# Changing a nanobody against a zinc ribbon domain-containing protein

The target is a zinc ribbon domain-containing protein from the Bacteroidota/Chlorobiota group.

Target sequence: MEDFKLIALKCPSCDSGLVVEVNDNVVYCSSCGNGYEIIDDNLVPIEINFAKPIVQGQGELIYKPFWLMNTYVNIISRNSSGGWISNLFGSPNKTEGNVLFYVPAFWMTIDSVKNLGGTFTLRNPVASPQKYNVKMTGFNFTKVDAKKIAEFIFLSIEAEKSDTLKDIKYDMKVQSMQILGVPFYKQPNGKLRDAVLGIEII

Starting nanobody, numbered sequentially along the chain: EVQLVESGGGQVETGGSLRLSCQASGSISDIYSMAWFRQRPGKEREFVATIYRIDGGTTYGSSVKGRFTISRDNAKSTVYLQMNSLKPEDTAVYYCYARTVSGESWGQGTQVTVSS

Modelled complex:
Amino acid sequence: MEDFKLIALKCPSCDSGLVVEVNDNVVYCSSCGNGYEIIDDNLVPIEINFAKPIVQGQGELIYKPFWLMNTYVNIISRNSSGGWISNLFGSPNKTEGNVLFYVPAFWMTIDSVKNLGGTFTLRNPVASPQKYNVKMTGFNFTKVDAKKIAEFIFLSIEAEKSDTLKDIKYDMKVQSMQILGVPFYKQPNGKLRDAVLGIEII
Amino acid sequence: EVQLVESGGGQVETGGSLRLSCQASGSISDIYSMAWFRQRPGKEREFVATIYRIDGGTTYGSSVKGRFTISRDNAKSTVYLQMNSLKPEDTAVYYCYARTVSGESWGQGTQVTVSS
Repeated sequence: MEDFKLIALKCPSCDSGLVVEVNDNVVYCSSCGNGYEIIDDNLVPIEINFAKPIVQGQGELIYKPFWLMNTYVNIISRNSSGGWISNLFGSPNKTEGNVLFYVPAFWMTIDSVKNLGGTFTLRNPVASPQKYNVKMTGFNFTKVDAKKIAEFIFLSIEAEKSDTLKDIKYDMKVQSMQILGVPFYKQPNGKLRDAVLGIEII
Repeated sequence: EVQLVESGGGQVETGGSLRLSCQASGSISDIYSMAWFRQRPGKEREFVATIYRIDGGTTYGSSVKGRFTISRDNAKSTVYLQMNSLKPEDTAVYYCYARTVSGESWGQGTQVTVSS
């Protein structure tokens, strides 16, 4: 369906104007810190929080969105010993449990998704995300897109034991999703480096 | 629940070294990461270093990078902070911190005083 409606959007909480690009499906109010999905021209609340910058870097500090997906993972079968994901369940003997996936919601190379998303997911480094009044742009990376990328991250982590990738059977049930704004340094060389773990991406 | 006990604080001269220890007890299998924070007189608590359980990766605050090293001994459920090339501005109460499945745990702190 093609739809060129111009939507005059105001924040339902504080009545401030919202900056929305034509294809955005998530928007953030920098005045009050509330976030919204745009569903059928309605603003549906979604939780948005921000990570604190920890590591030092060069360049302007900017915020980029991640889908933060609390997901129940059940590993049904595989032909070899477990991968790294089982350790996130609290014991290498467990075959199911909750995993908090960190899914970048902006464009990057597939290798950068594996490195950035995979490492953040394995380490779960953001302990106390907070509300901030910072600028972060809206985006059009959907919840369906995010689930696909979360599966890719899961398989990438397990593929460090390469013999498990083709024969693993699993189920992933998303239990909740929110947006995490992650601080990055916009470096002079044009590359981004996150301010939480220090990972460089294009 | 996780309990954290720091030790190894004390007084040392500028340029000296000190090693802090933090022993974890209780539900230690629930720990994702252990870290050190510090609070200088009149200042807010600030990040020093973290070590992650799953891969042993580390992250350091900018003021201590290159001088401090976080490490662990899993057999003793203990995390260490080796502090080298100490400066008067490193004088602070150092707190051990653990992030767990159910939340956060803090130690009671240990004083480090670096004299001129």

Every structure and every shift in binding described here is predicted, not measured.

## Round 1: S29Q

Consider S29Q in the binder's CDR1. Does it raise, lower, or preserve binding?

Prediction: Roughly preserves it. Serine only grazes target G90, and the longer glutamine does no more, which suggests a position at the rim. The starting design remains the parent, the best design so far, on which the next change is made.

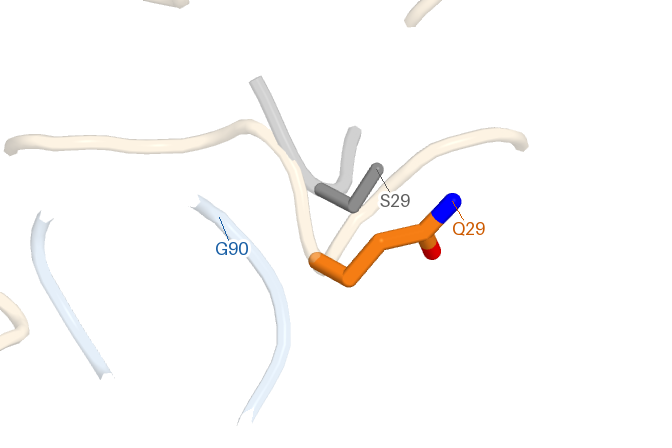
S29Q beside target G90, with the old side chain gray, the new one orange and the target blue. Here and below, any dashes link polar atoms that lie close in one sampled model; some don't hold up in repeat predictions, and the text doesn't count them.

## Round 2: D55N

Would you expect D55N, in CDR2, to keep, gain or lose binding?

Prediction: Likely to lose a great deal. Binder D55 lies against target R123 and forms a salt bridge with it. Asparagine has nearly the same shape but no charge, and the variant cannot be placed reliably on the target. Charge therefore seems to be at least part of what aspartate supplies.

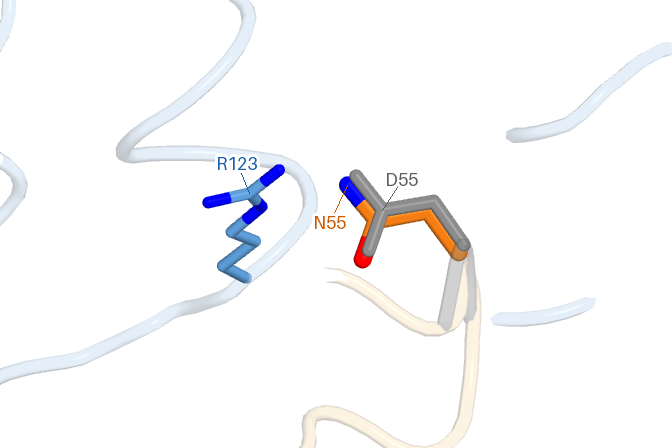
D55N laid onto the parent's pose, beside target R123.

## Round 3: D55L

How does D55L alter the way the binder recognises the target?

Prediction: Recognition worsens sharply. Leucine branches like aspartate but is nonpolar, and no dependable pose emerges. Hydrophobic surface apparently cannot stand in for the salt bridge to target R123.

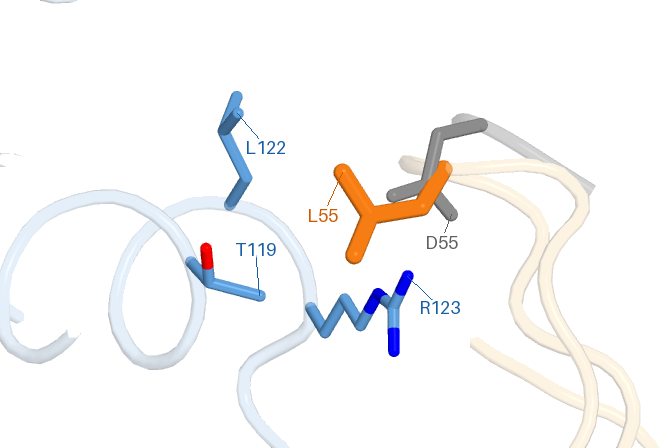
D55L overlaid on the parent's pose, with target T119, L122 and R123.

## Round 4: D55Q

Is binding increased, decreased, or unchanged by D55Q?

Prediction: Greatly decreased. Glutamine can form hydrogen bonds, but it is longer than aspartate and offers target R123 no opposite charge. Either difference could matter, and the binder's placement is too uncertain to show new contacts.

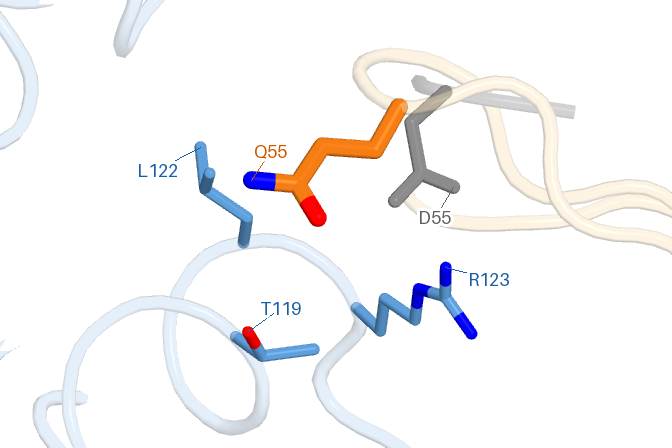
D55Q with target T119, L122 and R123.

## Round 5: D55Y

Where does D55Y belong: stronger binder, weaker binder, or no change?

Prediction: Much weaker binder. A large, neutral ring replaces the small acid paired with target R123, and the model settles on no convincing arrangement. Bulk may add to the cost of losing the charge. The parent keeps D55.

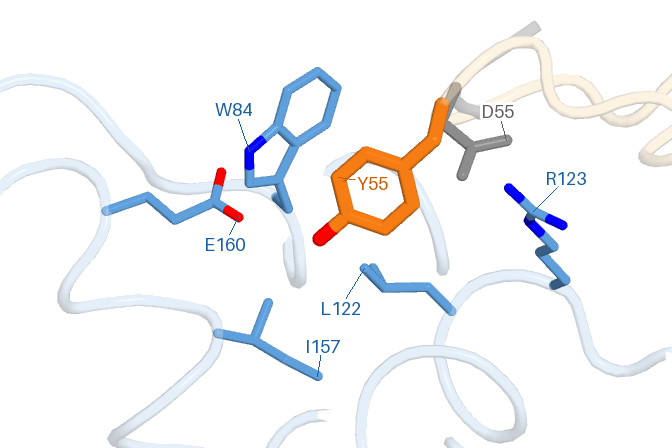
D55Y laid onto the parent's pose, among target W84, L122, R123, I157 and E160.

## Round 6: Y52F

Consider Y52F in CDR2. Does binding rise, fall, or hold?

Prediction: It rises. Phenylalanine lacks tyrosine's hydroxyl but rests against the same target residues, R123, P125 and L197. Proline, leucine and the hydrocarbon stem of arginine are all good neighbours for a ring. Elsewhere, binder I54 gains contact with target R123, while binder S62 loses its packing against target Q56. These small shifts do not clearly explain the gain. Y52F is carried forward.

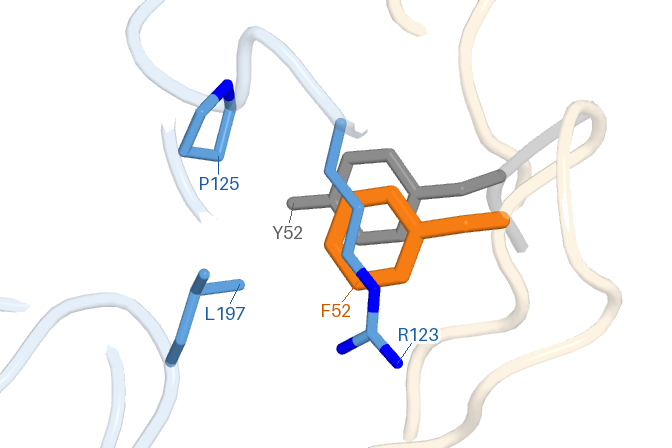
Y52F with target R123, P125 and L197.

## Round 7: G57F

Should we expect G57F, also in CDR2, to keep, gain or lose binding?

Prediction: Likely to lose heavily. Glycine only brushes target R123, whereas phenylalanine presses against it, so added contact need not help. The loop may need the space or backbone freedom that glycine provides. The parent keeps G57.

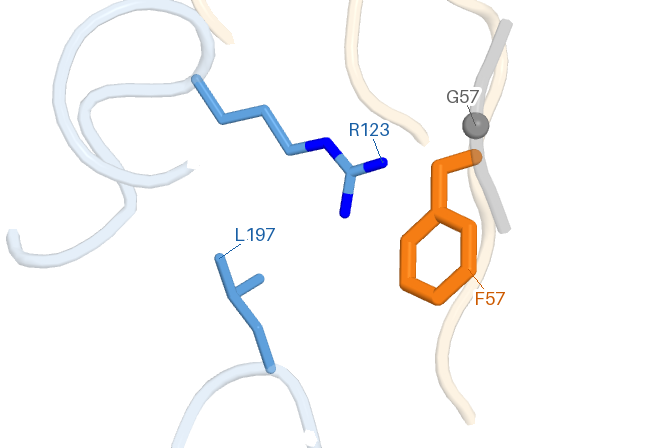
G57F with target R123 and L197.

## Round 8: T59V

What does T59V, in CDR2, do to recognition of the target?

Prediction: Recognition improves. Threonine hydrogen-bonds to the backbone of target L197. Valine, similar in shape with a methyl in place of the hydroxyl, gives up that bond and nestles against the same leucine. Nonpolar contact seems to suit this spot better. T59V joins Y52F in the parent.

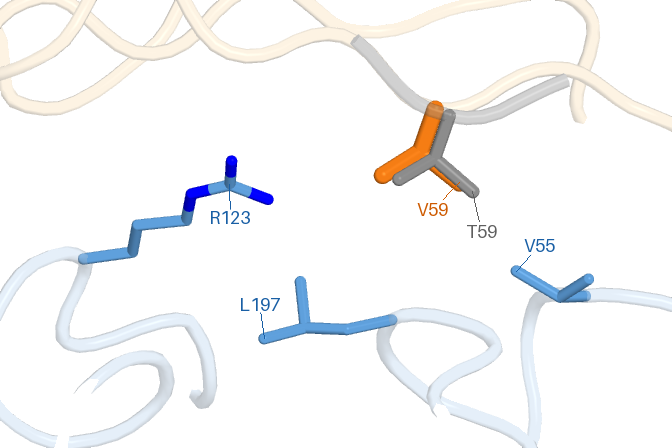
T59V with target V55, R123 and L197.

## Round 9: F52Y

How would you classify binding after the reversal F52Y: increased, decreased, or unchanged?

Prediction: Essentially unchanged. Either ring lies against target R123, P125 and L197. Phenylalanine's earlier advantage does not show now that binder V59 is present, so it may depend on context, though the contacts do not say why. The parent keeps F52.

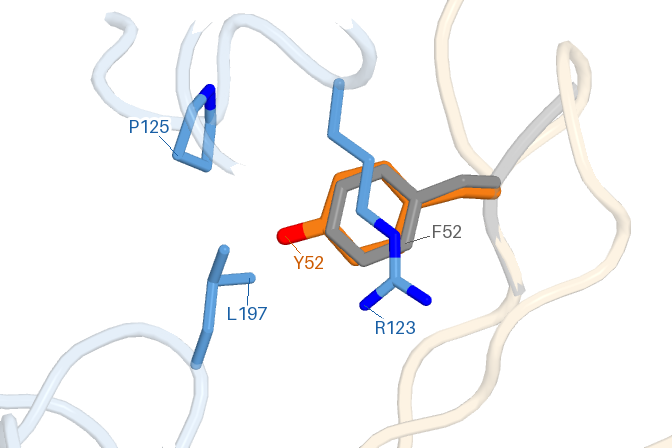
F52Y with target R123, P125 and L197.

## Round 10: F52L

Which bin takes F52L: stronger binder, weaker binder, or no change?

Prediction: Far weaker binder. Leucine is still hydrophobic, yet without the ring spanning target R123, P125 and L197 there is no trustworthy pose. Since both phenylalanine and tyrosine serve here, a broad, flat aromatic surface is probably what counts. F52 stays.

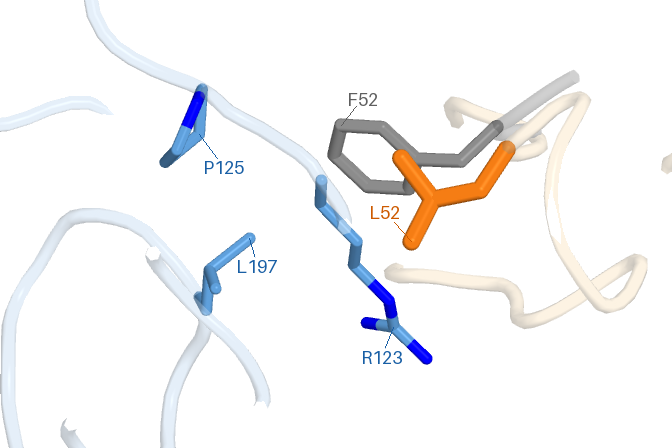
F52L overlaid on the parent's pose, with target R123, P125 and L197.

## Round 11: R99I

Consider R99I in CDR3. Does it raise, lower, or preserve binding?

Prediction: Lowers it greatly. Arginine hydrogen-bonds to the backbone of target N124 and V126 and leans on target N124 and A127. Isoleucine, whose side chain cannot form such bonds, meets only target V126.

The pose also shifts. Binder Y32 gains a hydrogen bond to target N70 and contact with target N98 and V99, while binder V59 leaves target L197. A polar link to the target backbone may help hold the binder in place. The parent stands.

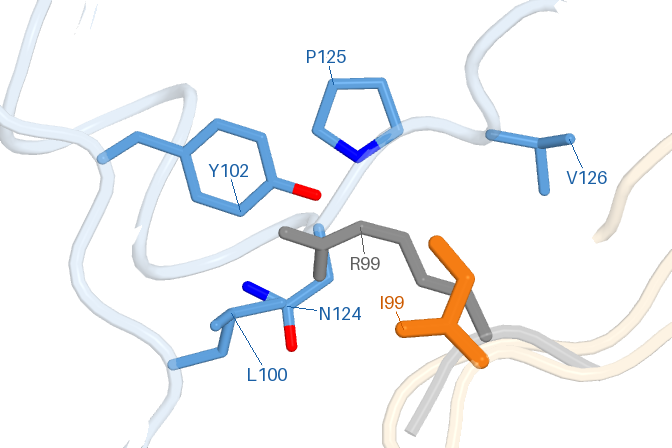
R99I with the old binder laid onto the new pose, near target L100, Y102, N124, P125 and V126.

## Round 12: G57Q

Is the G57Q variant expected to keep, gain or lose binding?

Prediction: Likely to lose a lot. Glutamine settles against target R123, which glycine scarcely reaches, and binder V59 loses contact with target L197. Even a flexible, polar side chain appears to disturb the neighbouring packing. G57 stays.

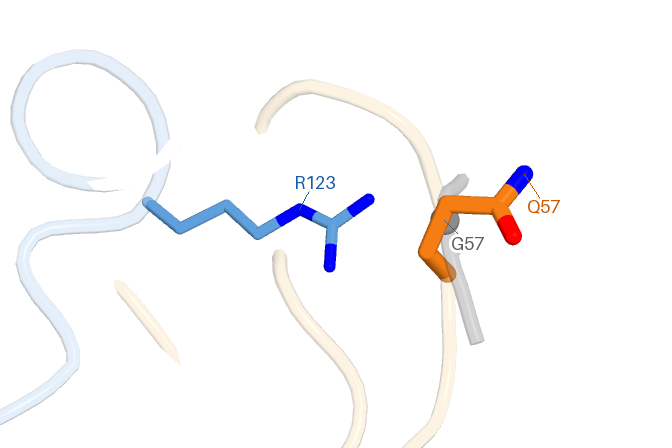
G57Q beside target R123.

## Round 13: D55E

How does D55E affect recognition of the target?

Prediction: Recognition worsens greatly. In this parent, aspartate touches target L122 and forms the salt bridge with target R123. Glutamate keeps the charge and adds a methylene group, yet yields no reliable pose. Charge alone is evidently not enough, and aspartate's shorter reach probably matters too. D55 stays.

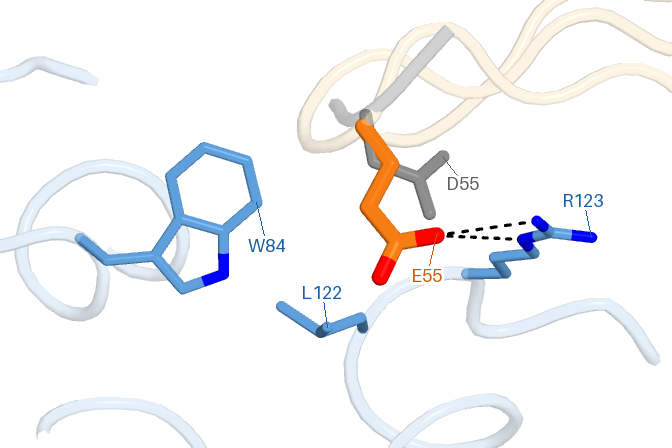
D55E with target W84, L122 and R123.

## Round 14: G57E

With G57E, is binding increased, decreased, or unchanged?

Prediction: Sharply decreased. An acid near an arginine sounds attractive, and glutamate does contact target R123 more fully than glycine, but no salt bridge appears. Binder I54 loses target L88, which binder Y32 now touches, and binder S62 regains target Q56. Aromatic, neutral polar and acidic replacements all fare badly, pointing to a need for glycine's small size or flexibility. The parent is unchanged.

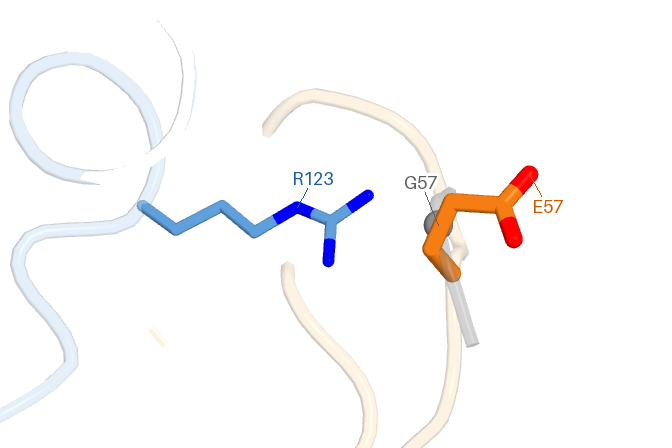
G57E beside target R123.

## Round 15: R99H

How would you sort R99H: stronger binder, weaker binder, or no change?

Prediction: Stronger binder. Histidine keeps the hydrogen bond to the backbone of target N124 and the contact with target A127, while giving up arginine's bond to target V126 and its packing against N124. Binder Y32 now rests on target N124, and binder E104 gains a hydrogen bond to target S128.

A plausible reading is that histidine preserves the polar link isoleucine lacks, and is compact enough to let its neighbours approach. R99H enters the parent.

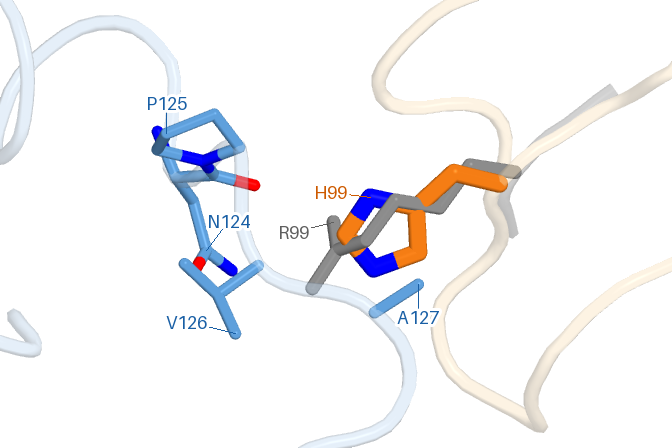
R99H with target N124, P125, V126 and A127.

## Round 16: F52L

Consider F52L on the parent that now carries H99. Does it raise, lower, or preserve binding?

Prediction: Lowers it steeply. Removing the ring that covers target R123, P125 and L197 again leaves the binder's placement uncertain. The altered CDR3 apparently cannot compensate, and F52 stays.

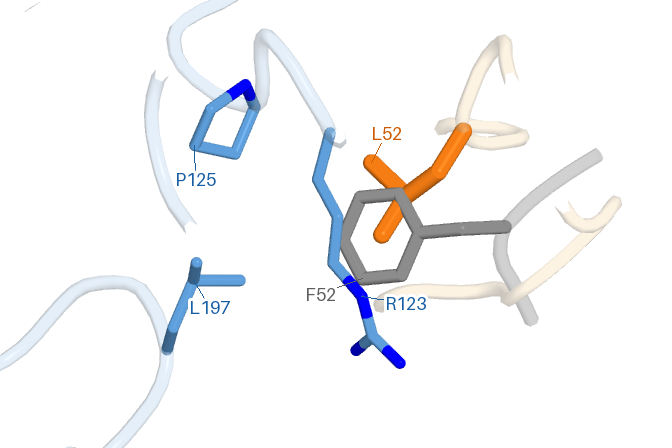
F52L with target R123, P125 and L197.

## Round 17: E104G

Would you expect E104G, in CDR3, to keep, gain or lose binding?

Prediction: Likely to lose much of it. Glutamate lies against target A127 and hydrogen-bonds to target S128, whereas glycine makes no consistent contact. The missing interactions probably explain the loss, perhaps along with a floppier loop. The parent keeps E104.

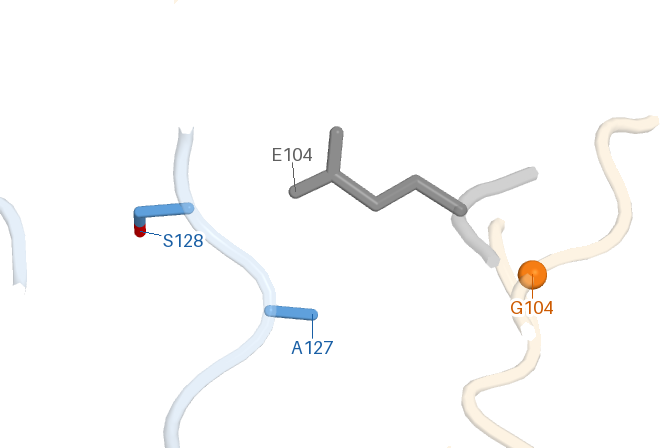
E104G with target A127 and S128.

## Round 18: D55E

How does D55E alter recognition with binder H99 in place?

Prediction: Recognition worsens severely. Aspartate fits against target L122 and R123 and pairs with the arginine's charge, while the glutamate variant again has no credible pose. The repeat strengthens the inference that length matters here. D55 stays.

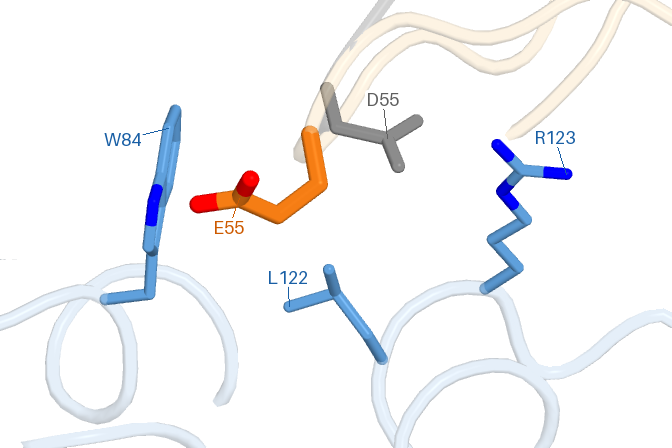
D55E laid onto the parent's pose, with target W84, L122 and R123.

## The design with Y52F, T59V and R99H

The best design overall carries Y52F, T59V and R99H. It is predicted to bind far better than the starting nanobody, and its interface is modelled with confidence.

Final sequence: EVQLVESGGGQVETGGSLRLSCQASGSISDIYSMAWFRQRPGKEREFVATIFRIDGGTVYGSSVKGRFTISRDNAKSTVYLQMNSLKPEDTAVYYCYAHTVSGESWGQGTQVTVSS

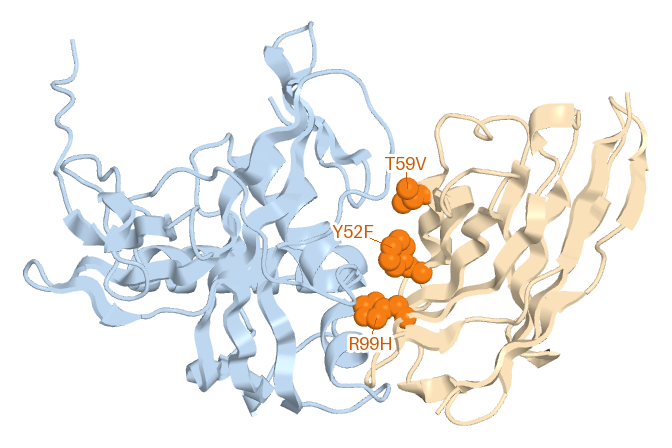
The final complex, with the target pale blue, the binder pale orange and the side chains from Y52F, T59V and R99H as orange spheres.

## What does this target want from a binder?

The predictions favor a CDR2 fitted closely around target R123. On the binder, that means aspartate at 55 for the salt bridge, an aromatic ring at 52 across target R123, P125 and L197, glycine at 57, and nonpolar valine at 59 against target L197.

Along the target loop from N124 to S128, they favor hydrogen-bonding partners in CDR3: compact histidine at 99 for the N124 backbone, and glutamate at 104 for S128.

Other modelled contacts go untested. Binder I54 sits against the target's helical residues W84, N87, L88, L122 and R123, and binder Y32 meets target N124. From the binder's framework, F47 touches target I54 and S62 hydrogen-bonds to target Q56.

The predictions argue against neutralising or lengthening binder D55, trading the ring at 52 for leucine, adding a large side chain at 57, putting nonpolar isoleucine at 99, or removing the side chain at 104.